Mutating a nanobody against a bacterial DUF2799 domain-containing protein

The target, a DUF2799 domain-containing protein from bacteria: MRKQKHSIVMGLSLIAFCGIAHAGDWQNSWSSEKGSAAQRCAKTFDNYQLQAVCMDNEKDGYHTMQGNFGLPISVAAKAKSRCARTFDQFQLQAVCMQNEKDGYDKMQNY

The starting nanobody, numbered sequentially along the chain: QVQLVETGGGLVQAGGSLRLSCVASGGISGVLFAGWFRQAPGKERDFVAGIFAYRGGPYYQDSVKGRFTISRDNAKNTVYLQMNSLKPEDTAVYYCKAVRPDPEEPGGIEDVWGRGTLVTVSS

A model of the two together, with the target as the first chain:
């Protein structure tokens, strides 16, 4: 069994920012988010080539999350909330949003 | 519970080809990453080829680029590694890896490994 620490649990004592990666928050600046993204990528991959690809995807995913994916503003806002609750990684949030856009378009054609 | 099962390993002459398959019991569409790693005797496990869900890939270790091809069939929940122009240094146990959302921890991820399949390339 390969369980890693994935919980969003604050410790009982106040611990300054040592070693705890937070979930990606597209509403923060990239400069404030990139450290946690790097920690998530390094936890996932031992190989530096894959860590670099993971980080490129995090950065690009973060910037893609700044847009509305071609959705109406209110629709995008609700979808972003769902996707950000579902996935810690910016790249998965962005995939989630593309799926929301695809589903929205499909519903428009029924 | 997701399980990954690799098949297709065996003994092959240098210059030959093999196709590895990795079947996932719980599906592989929508995972963060699916790919292949290998471990030669006395060495650490090393990356071979992989696909990310976001802006995808495929990505290859330099030593296999042009000779190996990774692909995915979502309908069969299978990831393939086509290995051509095999060399003795490709001899290793090949492992499939998937990185997916953790079903027990919202927002989290987990990595799942297969048990491996042996590839032996004779000179």

All structures and binding effects described here were predicted by computation, and none was measured.

The first step changed the nanobody from F to M at position 52 in CDR2 and from G to N at position 107 in CDR3. F52 had rested against a hydrophobic patch formed by target F45, L50, V53 and C54, while G107 had made a backbone-to-backbone hydrogen bond with target D88. The pair was predicted to weaken binding greatly, so the starting design remained the parent sequence, the best so far and the basis for the next step. M52 no longer reached target L50, and N107 touched target D88 without the hydrogen bond. A flexible chain may fill the patch less well than a flat ring, though either mutation could have been responsible.

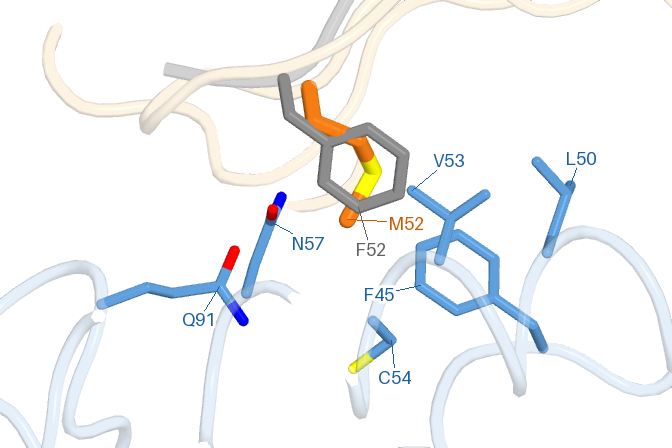
F to M at position 52 near target F45, L50, V53 and C54, with the old side chain gray, the new one orange and target residues blue. Throughout, dashed lines are the polar contacts of just the one model drawn; the text counts only contacts that most of the models share.

Step 2 combined Y to P at position 54, E to Y at position 104 and G to P at position 108. In CDR2, Y54 had contacted target N57, D60, G61, Q91, A94 and V95, with hydrogen bonds to target N57, D60, G61 and T64. In CDR3, E104 had no stable contact and G108 only grazed target D88. This variant was predicted to weaken binding severely, and no reliable bound arrangement emerged. Losing the tyrosine's network was a plausible cause, although two new prolines could also have distorted the loops.

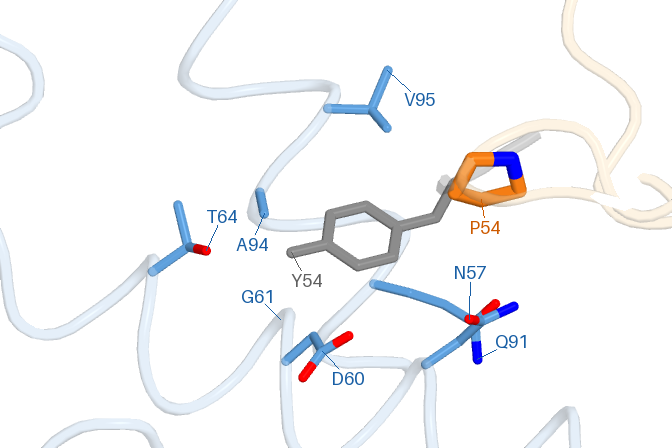
Y to P at position 54, with target N57, D60, G61, T64 and Q91.

Step 3 made a single mutation, F to V at position 52, replacing the ring that lay on the target's hydrophobic patch. It was predicted to weaken binding sharply, and the complex could not be modelled with confidence. Valine is hydrophobic too, but was probably too short to span the patch.

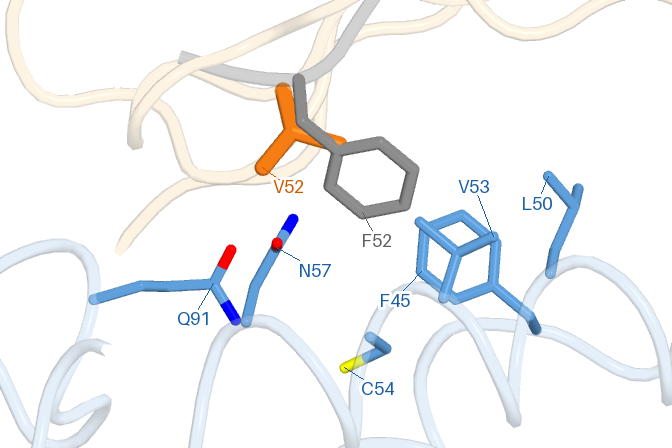
F to V at position 52, beside target F45, L50, V53 and C54.

Step 4 tried F to Y at position 52, adding a hydroxyl to the ring that touched target F45, L50, V53 and C54. That mutation was predicted to weaken binding greatly, with no dependable placement of the nanobody. The site may have had little tolerance for extra length or polarity at the ring's tip.

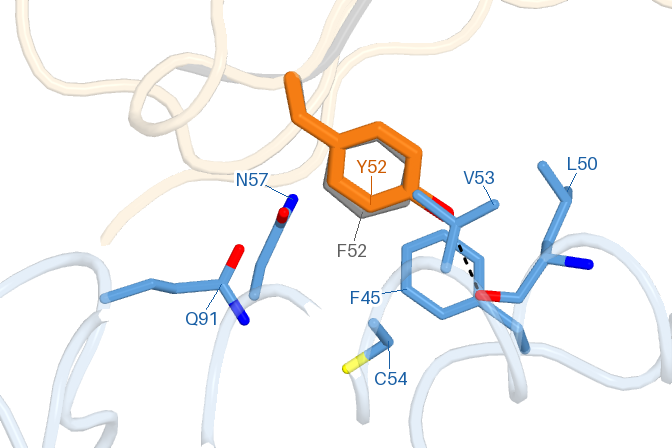
F to Y at position 52, with target F45, L50, V53 and C54.

In step 5, F to L at position 52 accompanied G to N at position 107, altering the residues that met the hydrophobic patch and the backbone of target D88. Together they were predicted to weaken binding by a wide margin. The pose was too uncertain to read contacts from. Leucine may have been a poor match for the ring's shape, but its effect could not be separated from that of the asparagine.

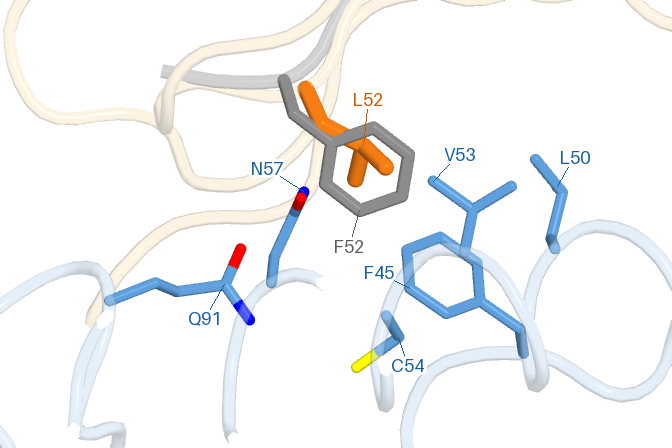
F to L at position 52, near target F45, L50, V53 and C54.

Step 6 introduced Y to S at position 54, K to A at position 97 and E to D at position 104. Y54 had held its network around target D60, K97 in CDR3 had hydrogen-bonded to the backbone of target T44, and E104 had no regular partner. The combination was predicted to weaken binding heavily. S54 touched and hydrogen-bonded to target Q91 alone, while A97 and D104 made no lasting contact. The nanobody shifted, and its G107 lost the bond to target D88. The shortened side chains at 54 and 97 probably gave up anchors in separate parts of the site.

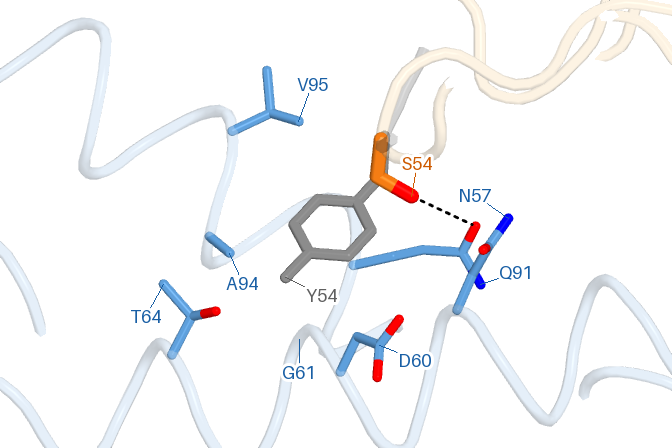
Y to S at position 54, among target N57, D60, T64, Q91 and V95.

Step 7 paired F to W at position 52 with D to S at position 102. F52 had covered the hydrophobic patch, whereas D102 in CDR3 had no consistent contact. The pair was predicted to weaken binding, though less drastically than the earlier changes at 52. W52 kept target F45, V53 and C54 but lost L50, and S102 stayed unengaged. Elsewhere, nanobody V99 gained contact with target F45, and nanobody I109 with target Q89. The larger ring may have supplied an aromatic face without quite fitting.

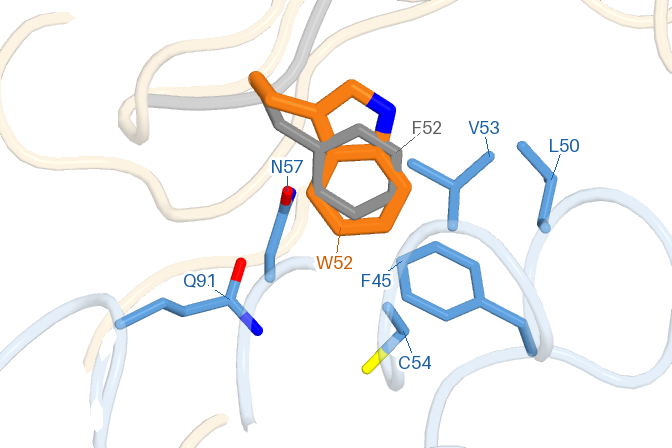
F to W at position 52, next to target F45, L50, V53 and C54.

Step 8 brought together L to Y at position 32 and Y to N at position 54. L32, in CDR1, had leaned on target Q91 and L92, and Y54 had also touched target Q91 among its many partners. These mutations were predicted to weaken binding greatly, leaving no trustworthy pose. Asparagine can form hydrogen bonds but likely lacked tyrosine's reach and surface, and added bulk at 32 may have contributed.

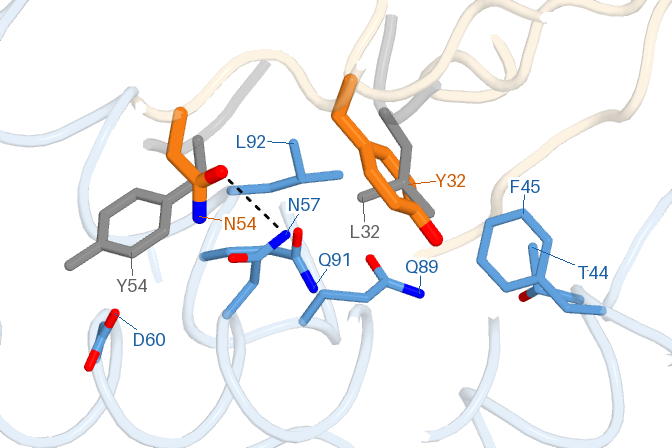
Y to N at position 54 and L to Y at position 32, with target N57, D60, Q91 and L92.

Step 9 tested F to Y at position 33 and V to W at position 99. F33 in CDR1 had touched target F45 and L50, and V99 in CDR3 had touched target T44. The variant was predicted to weaken binding. Y33 kept both partners, W99 contacted target T44 and F45 and hydrogen-bonded to the T44 backbone, and nanobody G107 gained a bond to target D88. However, the pose moved. Nanobody Y54 lost its bonds to the backbone of target D60 and G61, and nanobody Y60 lost its bond to target Q49. The larger residues apparently won local contacts at the expense of the overall fit.

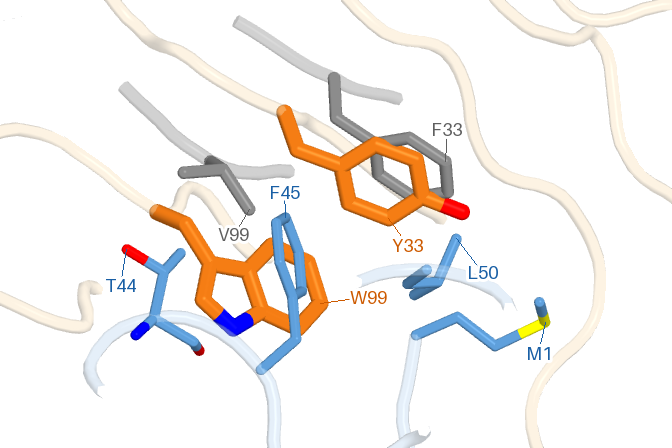
F to Y at position 33 and V to W at position 99, near target T44, F45 and L50.

Step 10 was F to L at position 33 alone, replacing the ring that met target F45 and L50. It was predicted to leave binding about the same, and the parent sequence was kept. L33 retained only target F45. Nanobody P101 picked up target L92, while V99 lost target T44 and G107 lost its bond to target D88. Position 33 thus seemed more forgiving of a smaller hydrophobic residue than position 52.

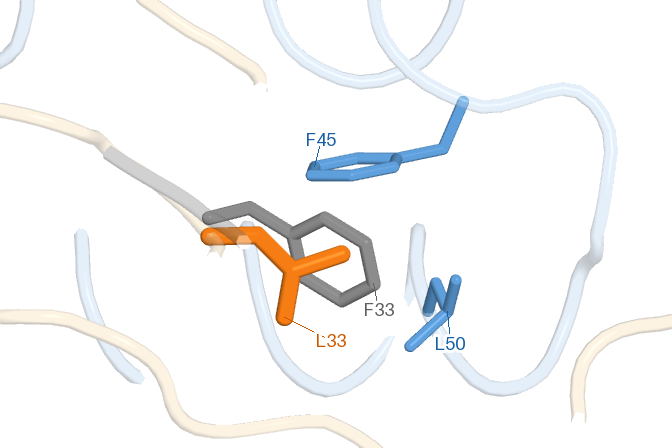
F to L at position 33, beside target F45 and L50.

Step 11 combined F to K at position 52, G to N at position 108 and I to F at position 109. The old residues had touched, respectively, the hydrophobic patch, target D88 (very lightly) and target T44. The trio was predicted to weaken binding severely, and no convincing complex was obtained. Placing a charge against a nonpolar surface is usually costly, making lysine a likely contributor, although it was not tested alone.

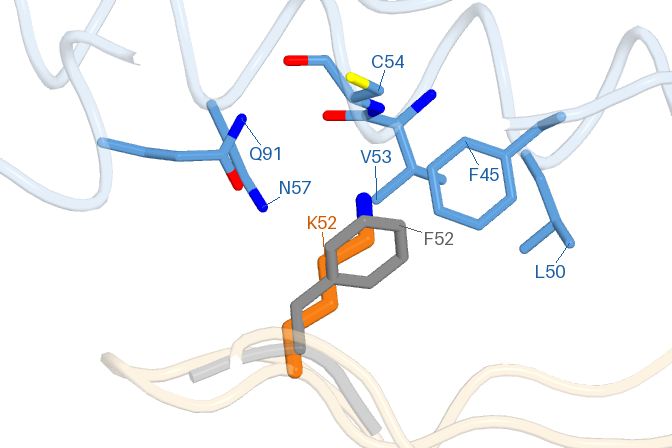
F to K at position 52 near target F45, L50, V53 and C54, with the variant laid onto the parent's pose.

Step 12 made R to N at position 55 and G to Y at position 107. R55 in CDR2 had formed a salt bridge with target D60, and G107 had bonded to the backbone of target D88. This pair was predicted to weaken binding. N55 made only a neutral side chain's hydrogen bond to target D60, and Y107 merely brushed target D88. Losing the charge pair could explain the result, as could losing glycine's backbone freedom.

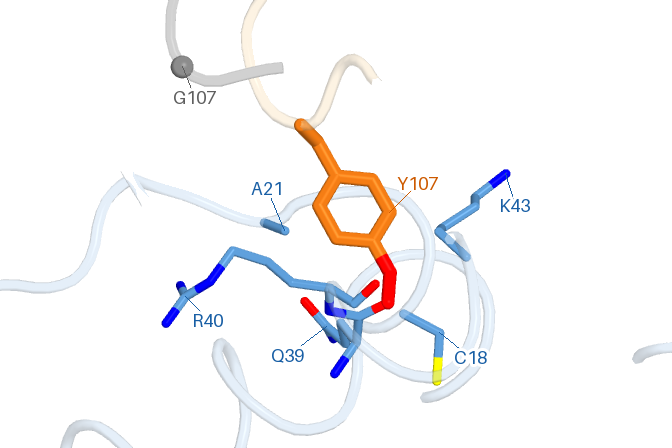
G to Y at position 107, with the old binder laid onto the new pose and target C18, A21, Q39, R40 and K43 drawn.

Step 13 changed D to A at position 111, a CDR3 residue with no stable target contact. The mutation was predicted to strengthen binding, and this variant became the parent sequence. A111 made no steady contact either, but nanobody V99 now reached target F45 and nanobody I109 reached target Q89. Removing the aspartate may have let the loop settle more favorably. The same two contacts had appeared in step 7, however, so they did not guarantee a gain.

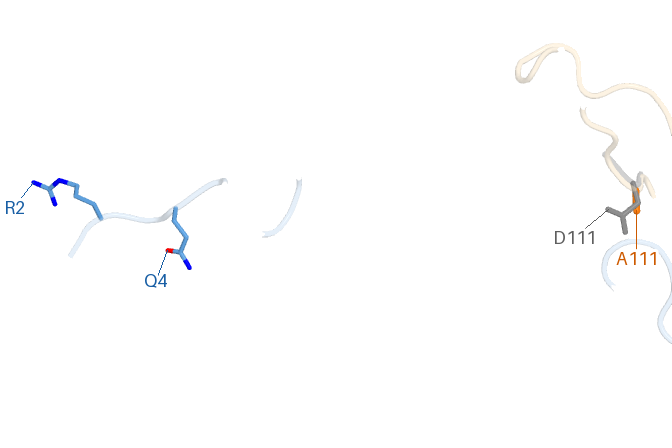
D to A at position 111, with target R2 and Q4.

Step 14 added F to Y at position 52, V to P at position 99 and I to V at position 109 to the new parent sequence. F52 had lain on the hydrophobic patch, V99 on target T44 and F45, and I109 on target T44 and Q89. The set was predicted to weaken binding greatly and gave no reliable pose. Tyrosine at 52 had already been enough to do this in step 4, so little could be concluded about the other two mutations.

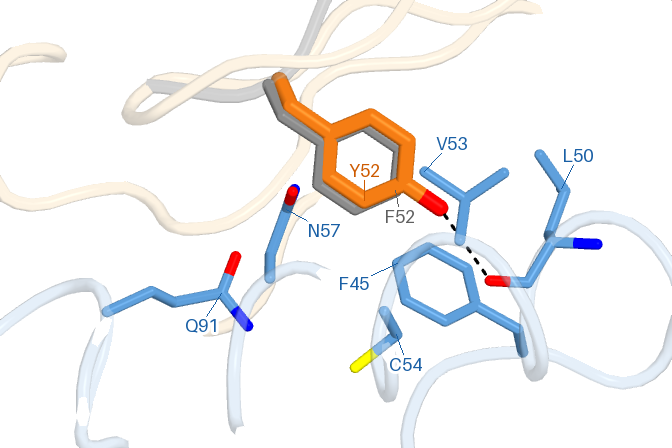
F to Y at position 52, by target F45, L50, V53 and C54.

Step 15 applied F to Y at position 52 by itself to the A111 parent, where F52 still touched target F45, L50, V53 and C54. Once more it was predicted to weaken binding sharply. This time a pose emerged, in which Y52 kept all four partners and added a hydrogen bond to the backbone of target L50. The contacts alone did not explain the loss. Possibly that bond failed to repay the cost of stripping water from the hydroxyl.

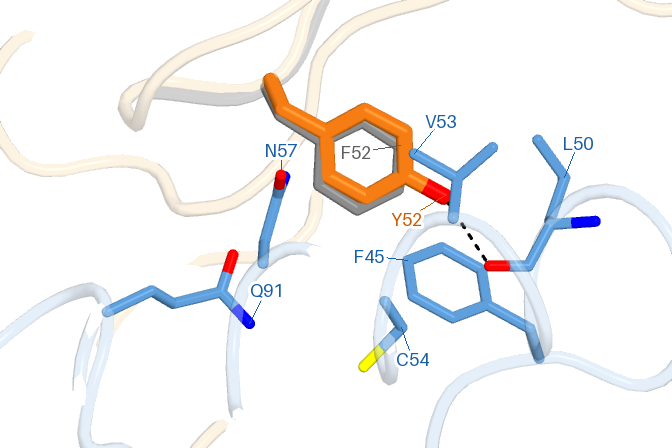
F to Y at position 52, shown with target F45, L50, V53 and C54.

Step 16 made L to E at position 32. In the parent sequence, L32 had nestled among target F45, Q89, Q91 and L92. The mutation was predicted to weaken binding. E32 kept only target L92, probably because a carboxylate was ill suited to a partly hydrophobic site with no positive partner.

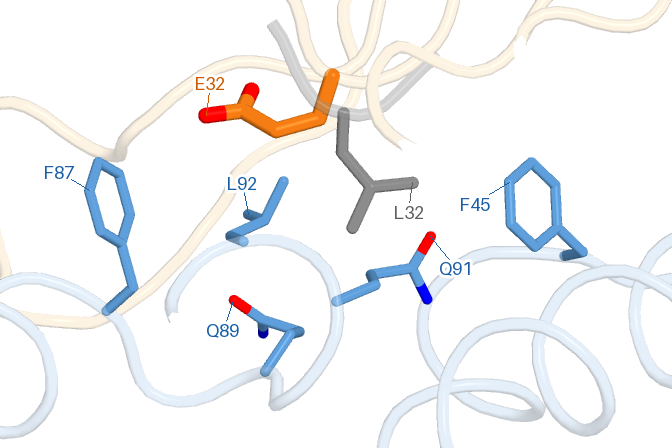
L to E at position 32, among target F45, F87, Q89, Q91 and L92.

Step 17 changed two CDR1 residues, I to L at position 28 and V to S at position 31, neither of which had a persistent target contact. The pair was predicted to strengthen binding, and both mutations joined A111 in the parent sequence. L28 remained unengaged and S31 only skimmed target L92. Such slight contact did not account for the gain, which may have come from a change in the loop's preferred shape.

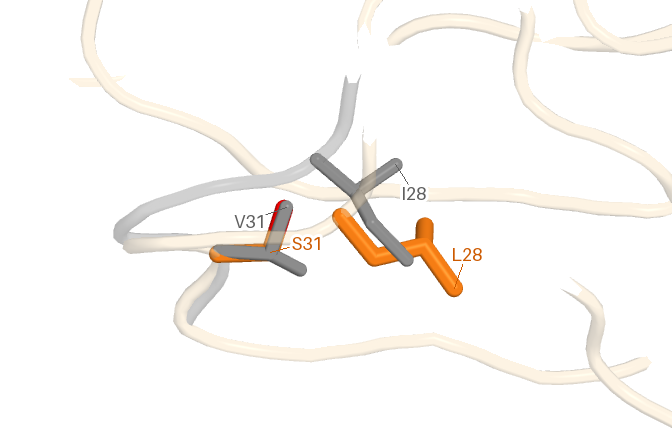
V to S at position 31 and I to L at position 28, with no target residue close enough to be drawn.

Step 18 combined P to T at position 58, E to N at position 105 and I to V at position 109. P58 in CDR2 and E105 in CDR3 had no steady partners, while I109 had touched target T44 and Q89. These were predicted to strengthen binding, and all three were kept. T58 and N105 made no stable contacts, and V109 retained only target Q89. The contacts offered no explanation, and no single mutation could be credited.

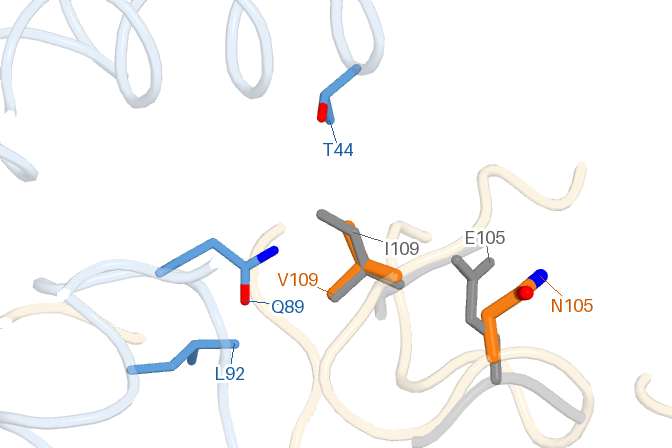
I to V at position 109 and E to N at position 105, with target T44, Q89 and L92.

That variant, carrying L28, S31, T58, N105, V109 and A111, was the best overall. It had a confidently modelled interface and was predicted to bind far more strongly than the starting design.

Its sequence: QVQLVETGGGLVQAGGSLRLSCVASGGLSGSLFAGWFRQAPGKERDFVAGIFAYRGGTYYQDSVKGRFTISRDNAKNTVYLQMNSLKPEDTAVYYCKAVRPDPENPGGVEAVWGRGTLVTVSS

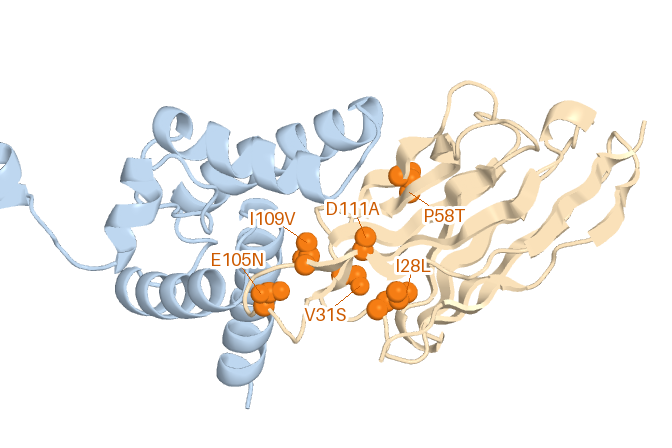
The whole final complex, with the target pale blue, the nanobody pale orange and side chains that differ from the start as orange spheres.

For this target, the predictions favored a preserved core. They favored phenylalanine at nanobody position 52, against target F45, L50 and V53, since every variant that replaced it, even with tyrosine, did worse. They favored leucine over an acid at 32, and accepted phenylalanine or leucine at 33. Nanobody Y54 and R55 supplied a hydrogen-bonding ring and a positive charge around target D60 and T64, while K97 and G107 bonded to the backbone of target T44 and D88. Variants lacking any of these four fared worse, though always with other mutations present. In the framework, nanobody F37, F47 and Y60 met target Q49 and L50 and were never varied.

The predictions argued against charges on the hydrophobic surfaces, against combining bulkier residues at 33 and 99, and against trusting a new hydrogen bond as a sign of progress. They favored modest changes in the loops around the core, mostly at positions with no steady contact, including alanine in place of the aspartate at 111.